# Side chain replacements in a minibinder against a YopX domain protein

The surface this binder covers on its target, a YopX protein domain-containing protein, is built mostly from beta strands. A methionine, a tyrosine and several valines offer nonpolar contact, while two consecutive arginines and a glutamate supply charge. The binder is a 63-residue miniprotein that lays two helices across this surface.

Target sequence: MLGNLGKSNKIVILEGKNMGEIKFIAFDKVAGEIYNVGYIDFANEVVQVAMIKDEICYGTYVRRLKDVVLLQYTGKKDKNGKGIFEGDSDGFYIVKNGEFPVRCHETCEIIDRAHGWYLDPIDKSTEPSSWEIPLNDFYINRLDAFDKNIYDNPELLEN

Starting binder sequence: SAEERRKAQYAKISFVGDAFFQAGLLSPHTALDAADEFREEYDRTGKTLSADQLIEKFKEVAQ

This is the structural model for those sequences.
């Protein structure tokens, strides 16, 4: 019996996988500042950066793509509701994307490798405080605000 | 501070150059190349230019 003959045989997952909001900030290498991103024009190889404070835009201009570092939105917000971007830091961790080890808390051994957004500890000197941890709501809610970024706070990378 | 003055001058150059690009008076690459030259000149001389003076410099480039 063709149990669903009277039904659509196209099952469309209308909820679709949520890819998350795609957005960037940019470190402008010429200005030495991090700005919001307006548009990216790949044909002309430029990016529009925007100076926004308290939801007011103070100005925009274009910069060469080669003269910025685009920093990706993680899809997560810190405890203050501020979006967390690539390179952001709470002073102890740096937000990164990539492959990172997963460790057993009891044995300290690497038991897996994960891929995604993670928190890379700045201080590598002692375990377990030197372990990478996933960027998730559990850790975000227990950490300080992510109010720094390695591009406009390069002192974070100095020992 | 000197760093704040430099950043202010750099921003002014960037905004004026972008205005010429947005107005269609210069291509983006020509406007950006001229802005590079004007920043290098500022770095060498320390001479701050007003927005009006920068407008005149970009006009010369556009001619």
């Amino acid at each position: 019996m063709l149990g669903n003959l009277g039904k659509s045989n196209k099952i469309v997952i209308l909820e679709g996988k949520n890819m998350g909001e795609i957005k960037f900030i940019a470190f402008d290498k010429v200005a030495g500042e991090i700005y919001n991103v307006g548009y990216i024009d790949f044909a002309n190889e430029v990016v529009q950066v925007a100076m926004i404070k308290d939801e007011i835009c103070y100005g925009t201009y274009v910069r060469r793509l080669k003269d910025v570092v685009l920093l990706q939105y993680t899809g997560k917000k810190d405890k203050n509701g501020k979006g967390i971007f690539e390179g952001d830091s709470d002073g102890f961790y740096i937000v990164k994307n990539g492959e990172f080890p997963v460790r057993c808390h009891e044995t300290c051994e690497i038991i897996d490798r994960a891929h995604g957004w993670y928190l890379d500890p700045i201080d590598k000197s002692t375990e377990p405080s030197s372990w990478e941890i996933p960027l998730n709501d559990f850790y975000i809610n227990r950490l300080d605000a992510f109010d720094k970024n390695i591009y406009d706070n390069p002192e974070l990378l100095e020992n | 501070s000197a760093e704040e003055r430099r950043k202010a001058q750099y921003a002014k150059i960037s905004f004026v150059g972008d205005a010429f690009f947005q107005a269609g008076l210069l291509s983006p690459h020509t406007a950006l190349d001229a802005a590079d030259e004007f920043r290098e000149e500022y770095d060498r001389t320390g001479k701050t230019l007003s927005a009006d003076q920068l407008i005149e410099k970009f006009k010369e480039v556009a001619q």

In the starting model, the binder's first helix runs over the target's Met51 and the strand from Gly59 to Arg63, and its second helix meets the target's Asn44 and Arg64. Every structure and outcome here reflects how a prediction model sees the interface, and none comes from an experiment. Each mutant is made from, and compared with, the working design, meaning the best sequence up to that point.

1. F15E is computed to be strongly unfavorable. Phe15, on the binder's first helix, rests against the target's Met51, Gly59, Thr60 and Tyr61. With glutamate there, the binder has no reliable placement, probably because burying a charge on this largely nonpolar patch strips it of water and offers no opposite charge in return.

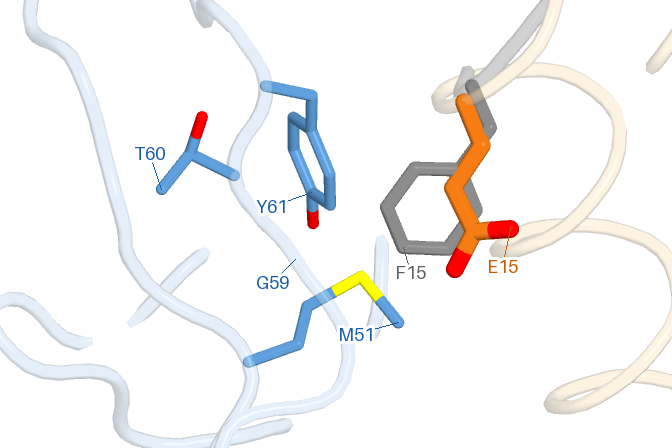
F15E beside target Met51, Gly59, Thr60 and Tyr61, with the old side chain in gray, the new one in orange and the target's residues in blue. Dashes in these pictures mark polar contacts in a single prediction; only those that persist from model to model count as bonds in the text.

2. L32A is predicted to diminish binding sharply. The binder's Leu32 reaches from the second helix to lie against the target's Arg64, and the alanine mutant cannot be docked with confidence. Arginine has a hydrocarbon stem beneath its charged tip, and a lone methyl group may be too short to cover it.

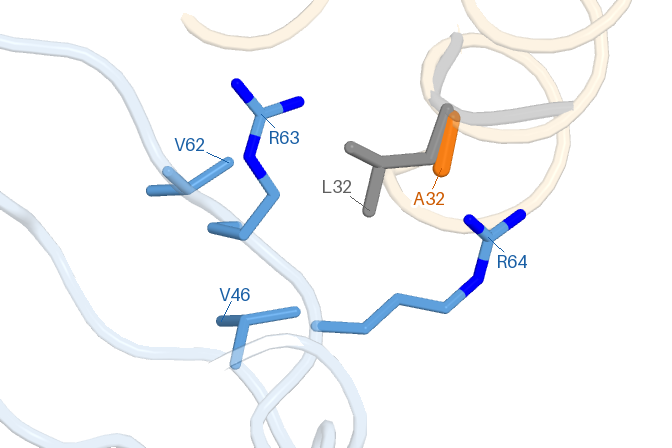
L32A laid onto the earlier design's pose, with target Val46, Val62, Arg63 and Arg64.

3. F21Y is computed to be favorable and enters the working design. On the first helix, both the old ring and the new one contact the target's Val62. Tyrosine preserves that packing and adds a hydroxyl, but no new interaction appears, so the contacts leave the gain unexplained.

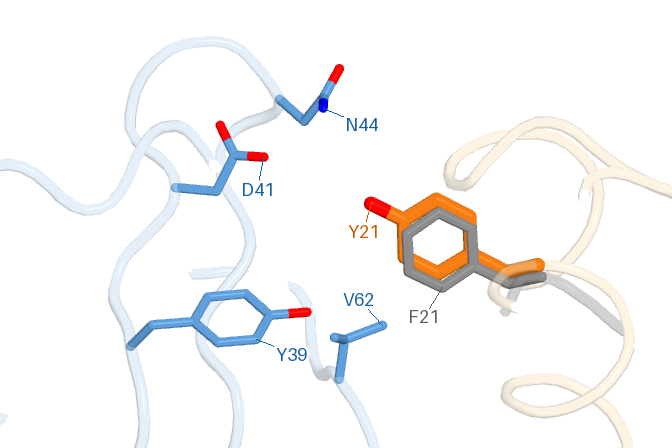
F21Y with target Tyr39, Asp41, Asn44 and Val62.

4. Together, S14Y and F15T leave predicted binding about the same, and neither is kept. The binder's Ser14 touches target Tyr61 and hydrogen bonds to Arg63, whereas tyrosine leans on both without that bond. Thr15 only grazes the patch that phenylalanine covered. Elsewhere, binder Lys7, Ala11 and Asp18 gain packing against target Glu33, Met51 and Val62, respectively, and binder Arg39 is no longer close to the two target arginines. Gains and losses may cancel.

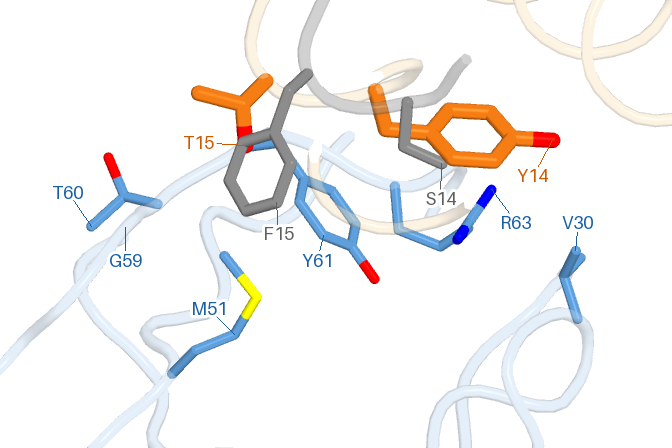
S14Y and F15T with target Val30, Met51, Gly59, Thr60, Tyr61 and Arg63.

5. The pair D18L and Q22S is computed to be highly unfavorable. On the first helix, Asp18 sits against target Tyr61 and hydrogen bonds to the backbone of Val62, while Gln22 only brushes target Tyr39 and Val62. The mutant's position on the target is uncertain. Leucine's side chain cannot make the hydrogen bond, which makes it the likelier cause, though the two replacements are not separated.

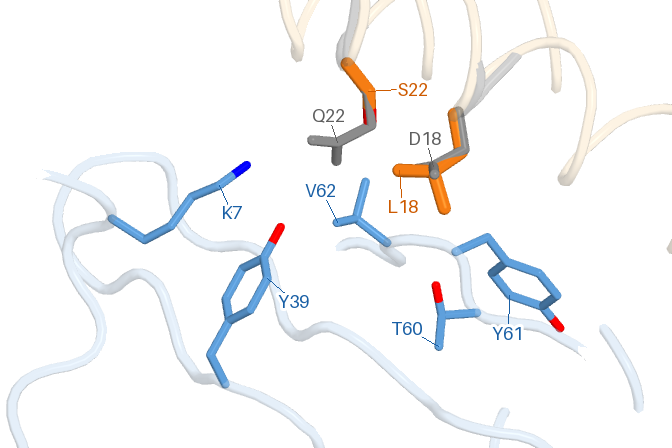
D18L and Q22S laid onto the earlier design's pose, with the target's Lys7, Tyr39, Thr60, Tyr61 and Val62.

6. Combining L32F with D33F is predicted to diminish binding greatly. Both original residues engage the target's Arg64, Leu32 through packing and Asp33 through a salt bridge. Two phenylalanines add bulk and remove a complementary charge, and either effect could explain why no dependable complex emerges.

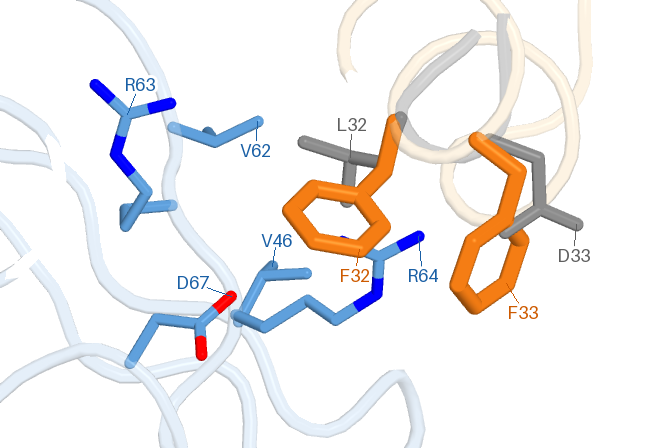
L32F and D33F laid onto the earlier design's pose, with target Val46, Val62, Arg63, Arg64 and Asp67.

7. D18A with Q22E is computed to be very unfavorable. The binder's Ala18 still touches target Tyr61, but the hydrogen bond to the Val62 backbone is gone. Glu22 stays as peripheral as the glutamine it replaces. This points to the lost bond, although the new charge at position 22 could contribute.

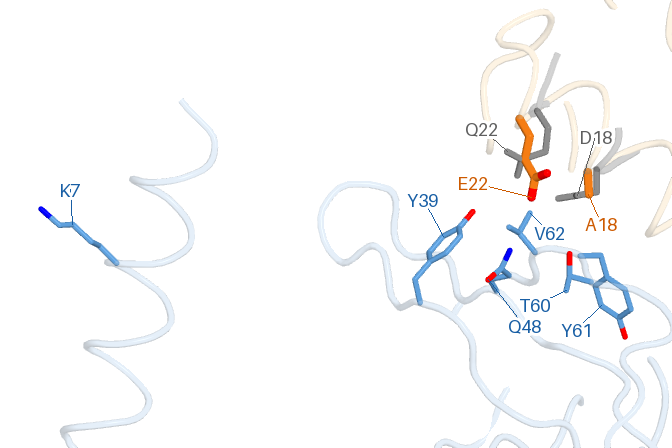
D18A and Q22E with the target's Lys7, Tyr39, Gln48, Thr60, Tyr61 and Val62.

8. On its own, L32F is predicted to diminish binding severely. Leucine's contact with target Arg64 gives way to an unresolved binding mode even with the binder's Asp33 intact, so this replacement could suffice to explain mutant 6. Since alanine also fares badly, the position seems to select for size and shape as well as nonpolar character.

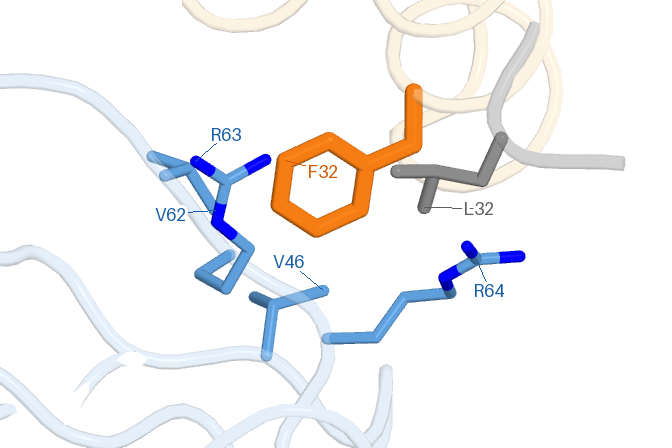
L32F with target Val46, Val62, Arg63 and Arg64.

9. The mutant carrying D18E and D33E is computed to be strongly unfavorable. The binder's Asp18 bonds to the target's Val62 backbone and its Asp33 pairs with target Arg64, but the two glutamates yield no trustworthy pose. Each keeps its charge and grows by one methylene, suggesting that at least one of these contacts depends on exact reach.

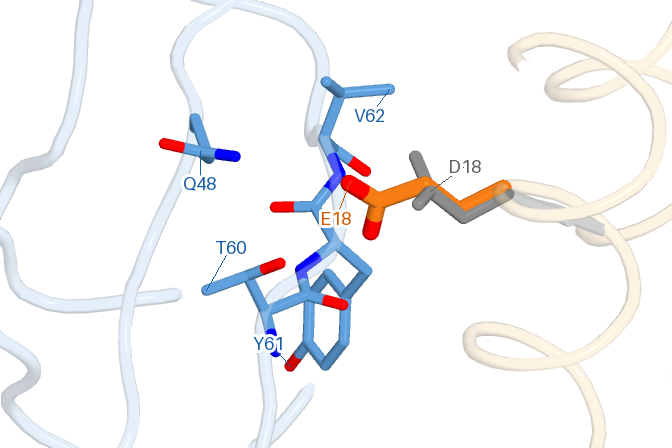
D18E laid onto the earlier design's pose, with target Gln48, Thr60, Tyr61 and Val62.

10. K7R is predicted to diminish binding. Near the start of the binder's first helix, lysine and arginine each form a salt bridge with the target's Glu33. The only other difference is that binder Arg39 no longer lies near target Arg64, which should if anything ease repulsion. The contacts do not account for the decline.

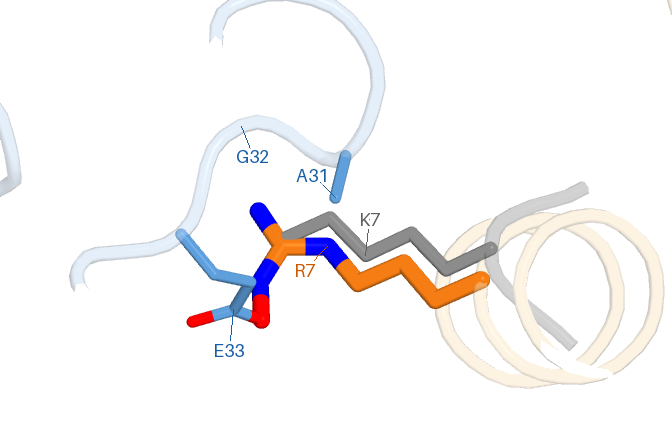
K7R with target Ala31, Gly32 and Glu33.

11. K12T and T30E are jointly predicted to boost binding, and both join Tyr21 in the working design. Position 12 on the first helix and position 30 on the second make no lasting contact with the target, before or after. The pair makes the binder more negative, which might suit a site with two arginines, but that is conjecture, and neither replacement can be credited alone.

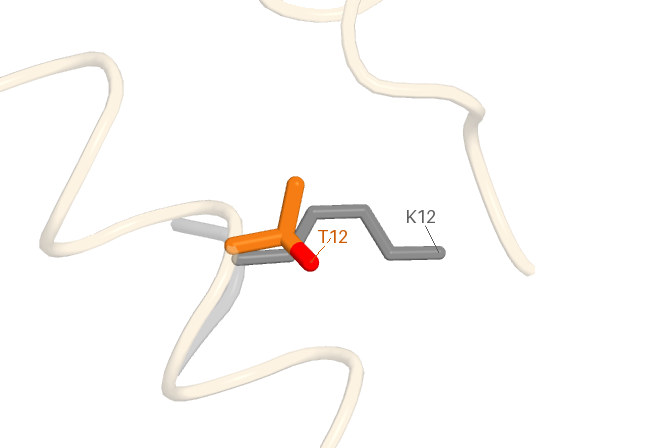
K12T, with no target residue near enough to be drawn.

12. Pairing D18Q with H29L is computed to be highly unfavorable. Both original side chains hydrogen bond to the target's backbone, Asp18 at Val62 and His29 at Asn44, and the mutant finds no convincing placement. Leucine has no polar group for such a bond, and glutamine is neutral and longer than aspartate, so both attachments may suffer.

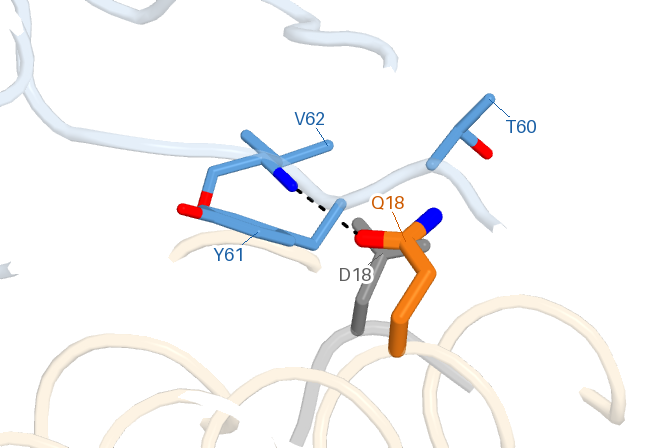
D18Q with target Thr60, Tyr61 and Val62.

13. H29Q is computed to be roughly neutral, so histidine stays. From the binder's second helix, glutamine hydrogen bonds to the backbone of target Asn44 just as histidine does. The ring appears dispensable when another polar group can take over its bond.

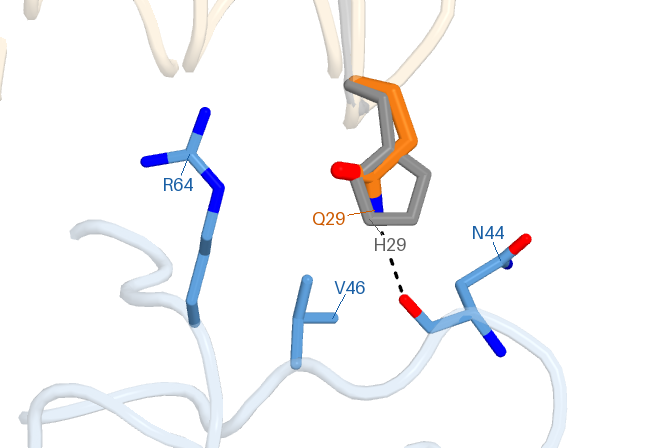
H29Q with target Asn44, Val46 and Arg64.

14. F15L plus K47I is predicted to boost binding, and the working design takes on both. The binder's Leu15 keeps contact with target Met51, Gly59 and Tyr61 while giving up Thr60. Position 47 lies in a binder loop and has no persistent target contact as either lysine or isoleucine. The patch evidently accepts an aliphatic side chain, but which replacement brings the gain is unknown.

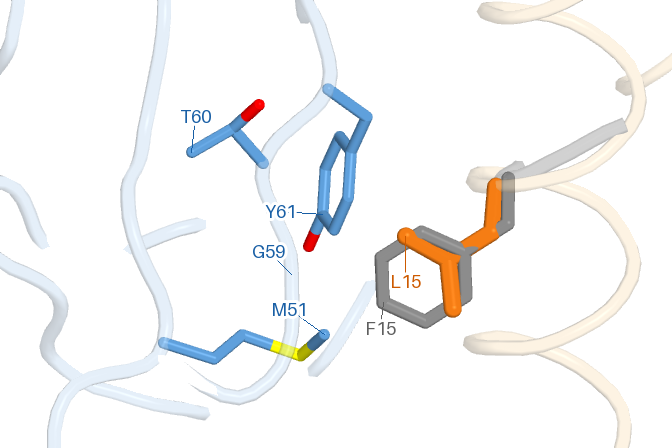
F15L with target Met51, Gly59, Thr60 and Tyr61.

15. L32E is computed to be very unfavorable. Where the binder's leucine lay along target Arg64, glutamate leaves the complex poorly defined. An acid could in principle pair with arginine, but the binder's Asp33 and Asp36 already do so. A third acid probably crowds like charges together while sacrificing nonpolar contact.

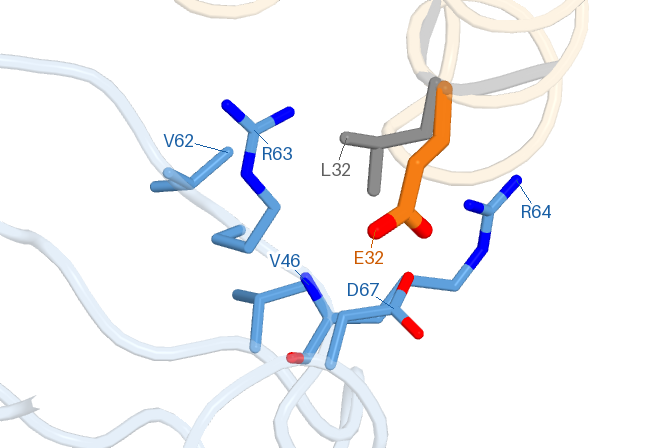
L32E laid onto the earlier design's pose, with target Val46, Val62, Arg63, Arg64 and Asp67.

16. The double charge reversal D18K and R39D is predicted to diminish binding drastically. The binder's Arg39 touches target Val30 and sits near the like charges of Arg63 and Arg64, so aspartate might relieve repulsion. Lysine at position 18, however, cannot accept a hydrogen bond from the target's Val62 backbone as aspartate can. No reliable pose results, and any separate effect of R39D remains hidden.

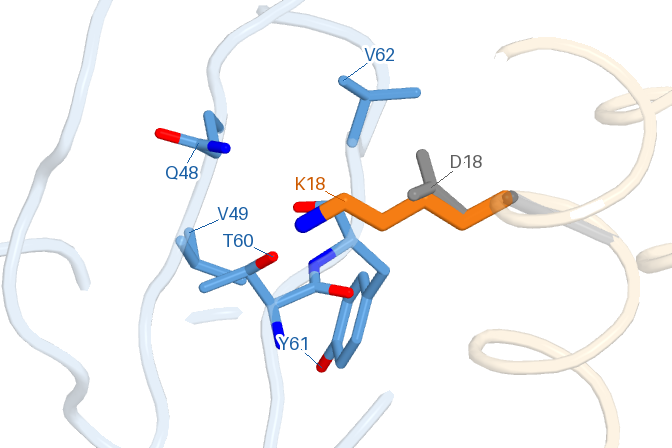
D18K laid onto the earlier design's pose, with target Gln48, Val49, Thr60, Tyr61 and Val62.

The best design overall is mutant 14, which carries K12T, F15L, F21Y, T30E and K47I. It is computed to be far more favorable than the starting design, and its interface is modelled with confidence.

Final binder sequence: SAEERRKAQYATISLVGDAFYQAGLLSPHEALDAADEFREEYDRTGITLSADQLIEKFKEVAQ

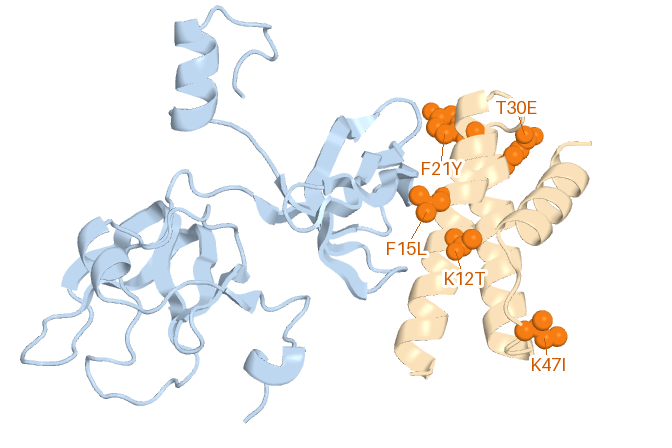
The whole final complex, with the target in pale blue, the binder in pale orange and the side chains that differ from the start as orange spheres.

On the binder's first helix, the predictions favor aspartate at position 18, bonded to the target's Val62 backbone. Every mutant that replaces it fares far worse, although each also carries a second replacement. At position 15 they favor leucine or phenylalanine over the target's Met51 and Tyr61, with threonine tolerated in the company of binder Tyr14. Tyrosine is preferred to phenylalanine at position 21, against target Val62, and lysine to arginine at position 7, opposite target Glu33.

On the second helix, the favored arrangement surrounds the target's Arg64, with Leu32 supplying packing and Asp33 and Asp36 supplying salt bridges, though neither acid is tested alone. Either histidine or glutamine at position 29 can reach the backbone of target Asn44. Away from the interface, the best design holds Thr12, Glu30 and Ile47, whose individual contributions are unresolved. The predictions argue against an acid at position 15, a tiny, aromatic or acidic side chain at position 32, and replacements that put the hydrogen bond from Asp18 at risk.